# Nanobody variants against a mycobacterial nuclear transport factor 2 family protein

The site on this Mycobacterium nuclear transport factor 2 family protein posed a problem of mixed chemistry. Its helices and strands presented aromatic and aliphatic side chains alongside amides and carboxylates, so a binder had to cover nonpolar surface while compensating polar groups for the water they lost.

Target sequence: MPQTAADPPKSDEDQIREVLSGVVEAYNNADFNKYVSYFCPSERSGLGDVSQLRQNRSDTGRLSFDDISIDVTGDTAKVTATATVENEDEPDTQTVDFVKEDGRWMMLLFEDKCSA

Starting nanobody: EVQLVESGGGLVQPGGSLRLSCAASGFTFDDDNMYWVRQAPGKGLEWVATIFGRDDSTYYVDSVKGRFTISRDNAKKSLYLQMNSLRAEDTAVYYCAREPPSEKHKIPNPLSNMYRGQGTLVTVSS

Predicted starting complex, target first:
Amino acid sequence: MPQTAADPPKSDEDQIREVLSGVVEAYNNADFNKYVSYFCPSERSGLGDVSQLRQNRSDTGRLSFDDISIDVTGDTAKVTATATVENEDEPDTQTVDFVKEDGRWMMLLFEDKCSA
Amino acid sequence: EVQLVESGGGLVQPGGSLRLSCAASGFTFDDDNMYWVRQAPGKGLEWVATIFGRDDSTYYVDSVKGRFTISRDNAKKSLYLQMNSLRAEDTAVYYCAREPPSEKHKIPNPLSNMYRGQGTLVTVSS
Repeated sequence: MPQTAADPPKSDEDQIREVLSGVVEAYNNADFNKYVSYFCPSERSGLGDVSQLRQNRSDTGRLSFDDISIDVTGDTAKVTATATVENEDEPDTQTVDFVKEDGRWMMLLFEDKCSA
Repeated sequence: EVQLVESGGGLVQPGGSLRLSCAASGFTFDDDNMYWVRQAPGKGLEWVATIFGRDDSTYYVDSVKGRFTISRDNAKKSLYLQMNSLRAEDTAVYYCAREPPSEKHKIPNPLSNMYRGQGTLVTVSS
């Protein structure tokens, strides 16, 4: 009896890891529309435009994250990751807040929740 | 020992003006992206304005475009928000903000929480 095992529903942590992977890919490709789509809609204009993203990407070189730690509390999460960029020798450990809105995990930069 | 101290808030009538200041210390100011965010009574934080450190380009939330101007003075390590044509909906505590301090990076990290001061209250009322 052939069986195709159904994938389990993705955990909140798995969804957040996918957001992190997506934002890194968008950053590295300087894909502004994809990049800002990972942030709450109300914050997106504060991230500038494609020229700011291209310049920042050029300045840093390629970005990667290591040592990702995710602490989920209901519809919020605190994510700690060690960022490495090609043009800097020292990794940098940062914490970023996430919020789940309408079934999607999104990053918070300026605000403490997605504004209605 | 990074510090951001906002000032210049107060009570003003609709149509009036205020200039907010943010004094910064404990970091190299010249290359940092700086921000104003605000919190109206009983509401969450709202982004208001951005000034990019590299080229001083500026961005504003739609509700303040044409009325507010963000600027900076690197010699004084100060950030400013000139607020003109004030409206009742501009009533809020205003915070200046920057990316978290990093001694190893001068270029903004895209995945950091913002570092904010204690805020200054602006009340726009008849």

All structures and outcomes below were predicted by a structural model and remain unverified by experiment. Residues are numbered sequentially along each chain, not by an antibody scheme. Every mutation was in the binder, and each mutant was built on and compared with the current lead.

## CDR2 and the middle to end of CDR3

When Tyr59→Phe/Asn113→Ser was applied to the starting nanobody, binding was predicted to strengthen, and this mutant became the current lead. In CDR2, removing the hydroxyl cost a hydrogen bond to target Asp49, but the ring still lay against target Gly48 and Asp49 and also reached Gln52. In CDR3, serine kept asparagine's hydrogen bond to the target Thr95 backbone with less bulk. Neither mutation could be credited alone.

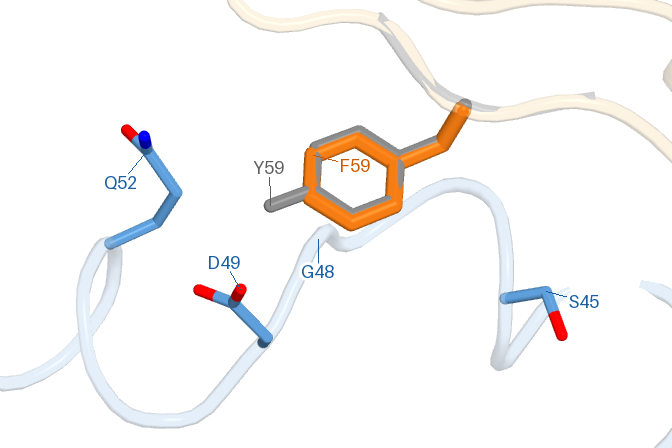
Tyr59→Phe, with the old side chain in gray, the new one in orange and target Ser45, Gly48, Asp49 and Gln52 in blue. Throughout, dashed lines are the polar contacts of just the one model drawn; only those that persist from model to model count as bonds in the text.

The mutant Phe59→Ser/Pro100→Thr was classified as reducing predicted affinity. Ser59 hydrogen-bonded to the target Ser45 backbone, which probably did not repay the loss of the ring's contacts. In CDR3, Pro100 had grazed target Gln94, whereas threonine found no steady partner. Binder Arg54 also lost its salt bridge to target Asp59.

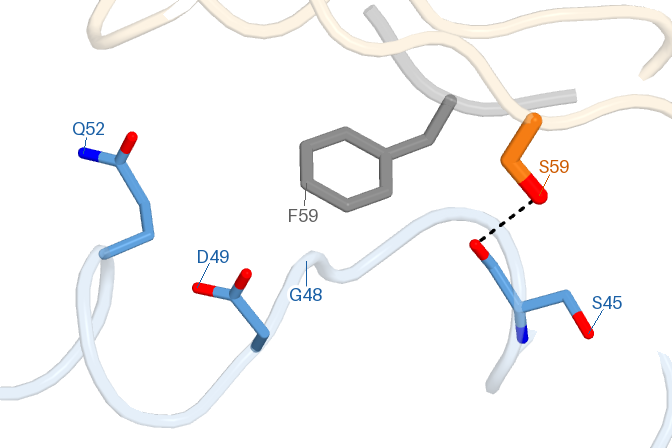
Phe59→Ser beside target Ser45, Gly48, Asp49 and Gln52.

Pro110→Trp/Leu111→Asn likely left complex formation about unchanged, and was not carried forward. Where proline had only brushed the hydrophobic surface, tryptophan pressed against target Val23, Tyr35, Leu63, Phe65 and Met107 and hydrogen-bonded to that tyrosine. Asn111 exchanged leucine's contacts with target Phe65, Ala81 and Val96 for contact with Gln94 and a hydrogen bond to the Thr95 backbone. Nonpolar burial gained at one position may have offset that lost at the other.

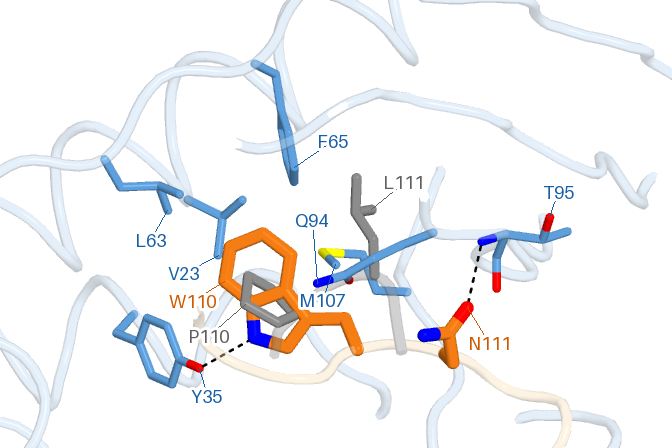
Pro110→Trp/Leu111→Asn among target Val23, Tyr35, Phe65, Gln94 and Thr95.

With Arg54→Tyr/Ser113→Phe, binding was expected to weaken greatly. In CDR2, Tyr54 stayed against target Gln55 and hydrogen-bonded to it, but a neutral ring could not replace the salt bridge to target Asp59. Phe113 lost serine's bond to the target Thr95 backbone and only skimmed Gln94. Either polar loss could have contributed.

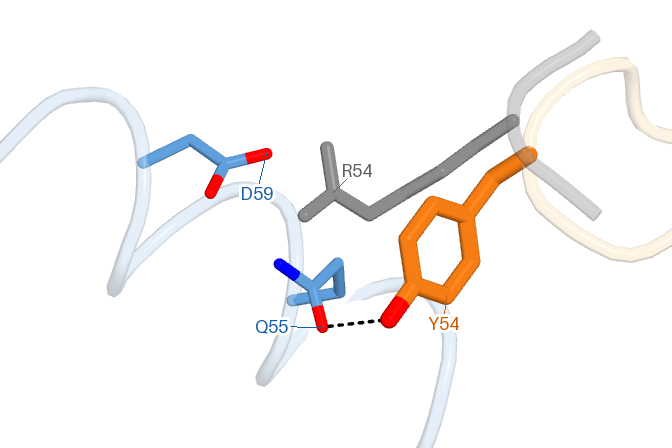
Arg54→Tyr with target Gln55 and Asp59.

## CDR3 along the target's strands and acidic loop

Lys104→Arg/Ser113→Tyr was classed as strongly reducing predicted affinity. Lys104 had lightly touched target Glu88, and Ser113 had bonded to the target Thr95 backbone. The mutant could not be placed reliably, so its contacts offered no explanation, although it shared an aromatic residue at position 113 with the preceding mutant.

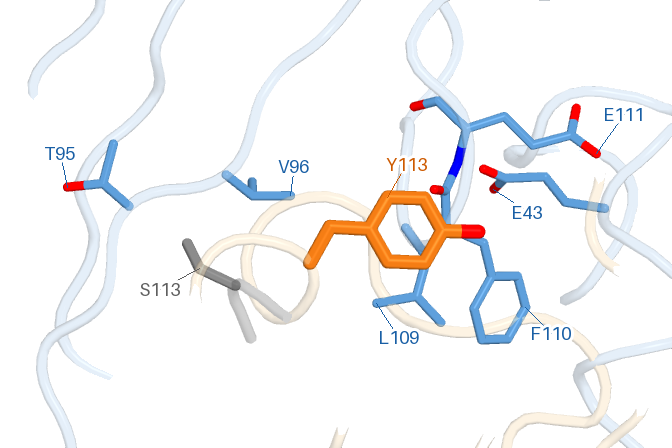
Ser113→Tyr laid onto the earlier design's pose, near target Thr95, Val96 and Leu109.

Tyr35→Ile/His105→Tyr likely disfavored complex formation by a wide margin. The binder's Tyr35, in CDR1, had rested against target Phe110, and His105 against target Glu88 and Asp92. No dependable binding geometry emerged, leaving it unclear whether the lost aromatic contact or the larger ring at position 105 mattered more.

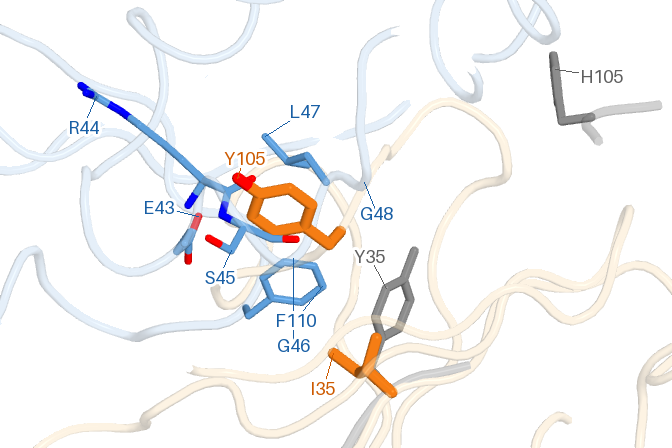
Tyr35→Ile/His105→Tyr superimposed on the earlier design's pose, with target Ser45, Gly46, Leu47 and Phe110.

When Pro100→Asp/Glu103→Arg was introduced, modelled binding strengthened, and the mutant became the current lead. Asp100, like proline, only grazed target Gln94. Arg103 lay against that glutamine, whereas glutamate had made no lasting contact. Binder Lys104 gained contact and a backbone hydrogen bond with target Asp92, and binder His105 reached target Ala83. A positive charge at position 103 plausibly suited this acidic region, though the mutations were not separated.

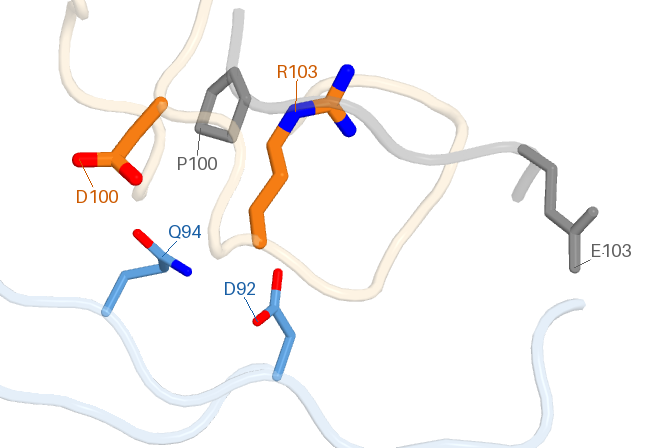
Pro100→Asp/Glu103→Arg near target Asp92 and Gln94, with the old binder laid onto the new pose.

The mutant Arg103→Lys/Ser113→Asn was computed to be affinity-reducing. Lysine preserved both the charge and the contact with target Gln94. Ser113 touched the strand around target Thr95 only lightly in the current lead, as did its replacement. The cost may have been indirect: binder Lys106 lost its backbone hydrogen bond to target Glu88, which bonded to binder His105 instead, and contacts of binder His105 with target Thr84 and of binder Ile107 with target Asp59 disappeared.

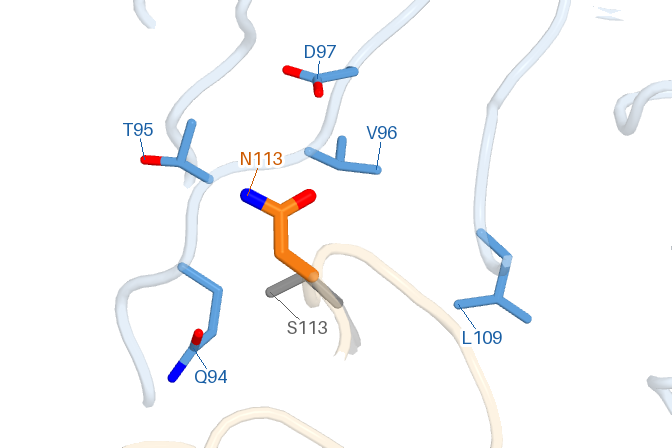
Ser113→Asn beside target Gln94, Thr95, Val96 and Asp97.

## The hydrophobic patch and its polar borders

Asp55→Arg/Ile107→Val was predicted to disfavor complex formation strongly. Asp55, in CDR2, had hydrogen-bonded to target Gln52, while Ile107, in CDR3, had lain against target Asn56, Asp59 and Thr60. The mutations reversed a charge and removed a methyl group, but without a trustworthy model of the complex neither effect could be traced.

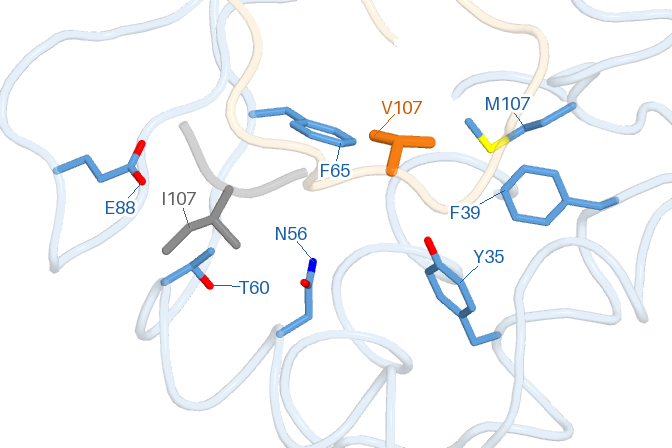
Ile107→Val laid onto the earlier design's pose, with target Asn56, Thr60 and Glu88.

When Pro108→Ser/Pro110→Gln was applied, predicted binding weakened sharply. In the current lead, the Pro108 backbone bonded to target Asn56, and Pro110 now nestled among target Val23, Tyr27, Tyr35, Leu63 and Phe65. The mutant's placement was uncertain. Removing both prolines may have loosened CDR3, and glutamine would likely suit this patch less well than proline or tryptophan.

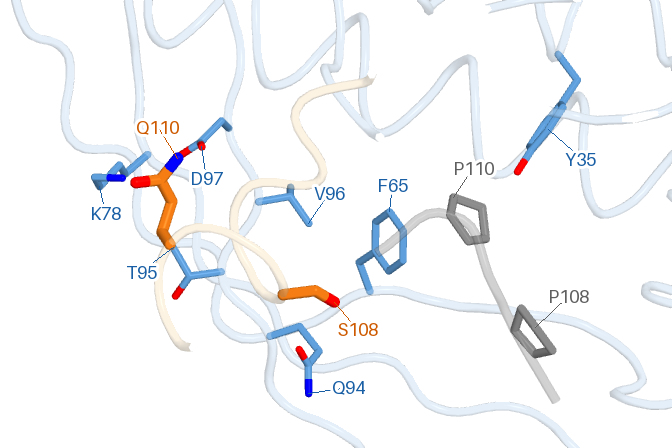
Pro108→Ser/Pro110→Gln overlaid on the earlier design's pose, with target Tyr35, Phe65, Gln94 and Val96.

Leu111→Gly/Ser113→Arg was classified as lowering predicted affinity. Glycine gave up leucine's contacts with target Phe65, Ala81, Ala83 and Val96 and merely brushed target Leu109. Arg113, replacing a lightly engaged serine, formed a salt bridge with target Asp92 and a hydrogen bond to the target Thr93 backbone, and the binder shifted. These polar gains apparently did not make up for the lost nonpolar contact.

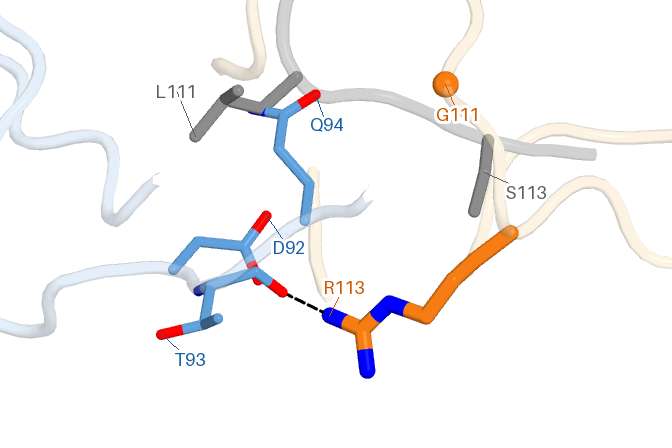
Leu111→Gly/Ser113→Arg near target Asp92, Thr93 and Gln94, with the old binder laid onto the new pose.

Asp55→Gly/His105→Phe likely hindered complex formation severely. His105 had contacted target Ala83, Thr84, Val85, Glu88 and Asp92 and hydrogen-bonded to the Glu90 backbone. Phenylalanine could not supply that bond, nor could glycine reproduce aspartate's bond to target Gln52. These explanations remained tentative because no reliable complex was obtained.

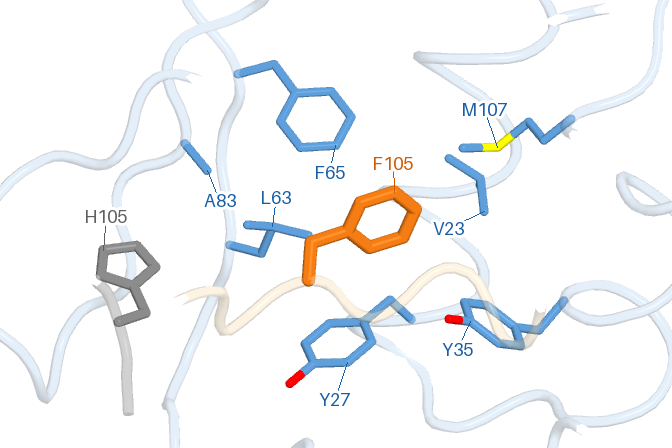
His105→Phe laid onto the earlier design's pose, with target Tyr27, Leu63, Phe65 and Ala83.

With Ser57→Asn/Leu111→Tyr, binding was expected to be far weaker. In CDR2, Asn57 lost serine's hydrogen bond to target Gln52, making only glancing contact there and at Asp49. Tyr111 retained target Phe65 but not Ala81, Ala83 or Val96, and binder Lys106 lost its backbone bond to target Glu88. The larger side chains may have fitted these positions poorly.

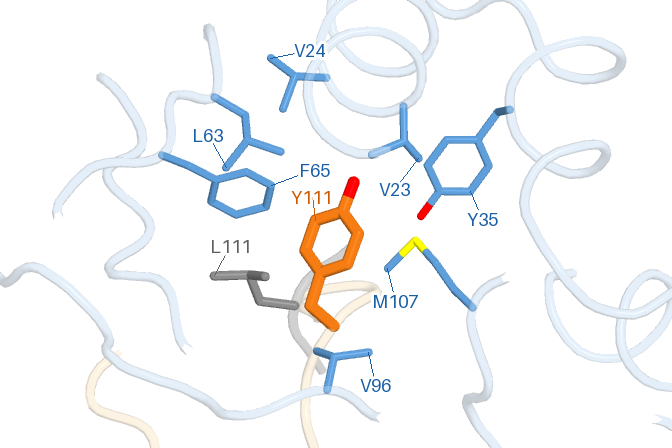
Leu111→Tyr among target Val23, Tyr35, Phe65 and Val96.

The mutant Thr50→Arg/Lys106→Tyr was predicted to be strongly affinity-reducing. Thr50, in CDR2, had hydrogen-bonded to the target Gly46 backbone, and Lys106 had engaged target Glu88 through its own backbone. Arginine may have been too long for threonine's place, and tyrosine removed a positive charge near the acidic loop, but the modelled arrangement was too uncertain to confirm either cause.

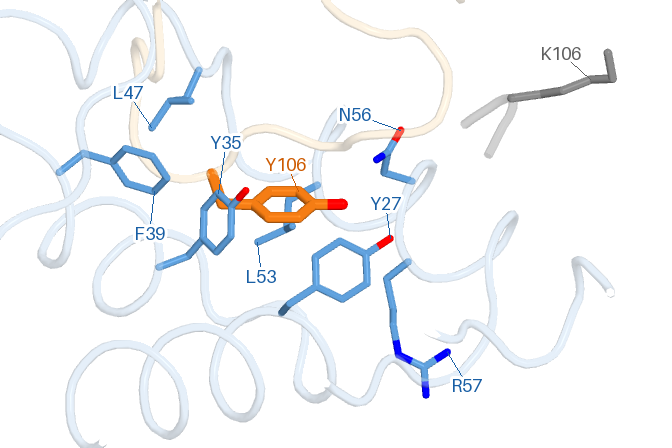
Lys106→Tyr superimposed on the earlier design's pose, with target Tyr27, Tyr35, Leu53 and Asn56.

Arg103→Gly/Leu111→Trp likely made complex formation much less favorable. Glycine lost arginine's contact with target Gln94. Tryptophan kept target Phe65 and Val96, reached Leu20 and bonded through its backbone to Gln94, but left Ala81 and Ala83. Binder Lys104 and His105 also lost their respective contacts with target Asp92 and Ala83. Those contacts had appeared alongside Arg103, suggesting that it helped seat the loop.

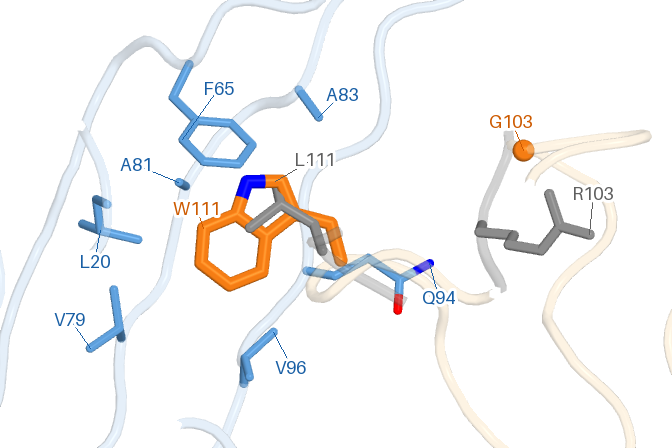
Arg103→Gly/Leu111→Trp with target Leu20, Phe65, Ala83, Gln94 and Val96.

## The whole interface

The best design in the series carried Tyr59→Phe/Pro100→Asp/Glu103→Arg/Asn113→Ser. It ranked far above the starting nanobody in the predictions, and its interface was modelled with confidence.

Final sequence: EVQLVESGGGLVQPGGSLRLSCAASGFTFDDDNMYWVRQAPGKGLEWVATIFGRDDSTFYVDSVKGRFTISRDNAKKSLYLQMNSLRAEDTAVYYCAREDPSRKHKIPNPLSSMYRGQGTLVTVSS

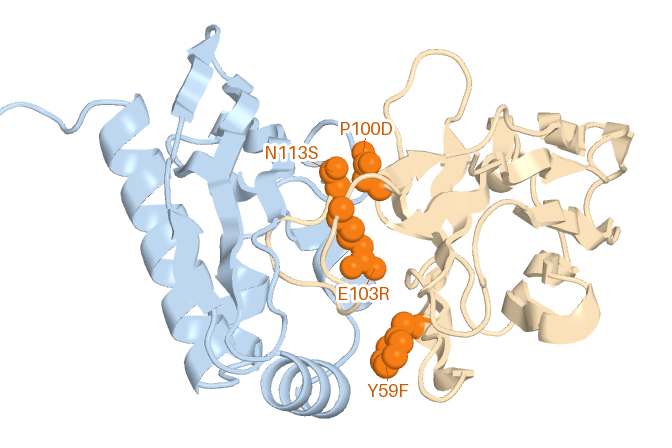
The final complex, with the target in pale blue, the binder in pale orange and side chains that differ from the start as orange spheres.

Because mutations came in pairs, preferences at single positions were inferred. In CDR3, the predictions favored nonpolar Pro110 and Leu111 against the patch around target Phe65; tryptophan at 110 with asparagine at 111 was tolerated without gain. Along the target's acidic loop and adjoining strand, they favored Arg103, a hydrogen-bonding His105, intact backbone bonds from residues 104 to 107, and a small serine at 113.

In CDR2, they favored a phenyl ring at 59, a positive Arg54 opposite target Asp59, and short hydrogen-bonding side chains at 50, 55 and 57. Binder Tyr35, Trp47 and Met114 covered target Phe110, and binder Leu45 met target Glu111 and Asp112, though of these only Tyr35 was varied. The predictions argued against enlarging residue 113, replacing His105 with phenylalanine or tyrosine, exchanging Leu111 for glycine or an aromatic residue, and substituting polar residues for both Pro108 and Pro110.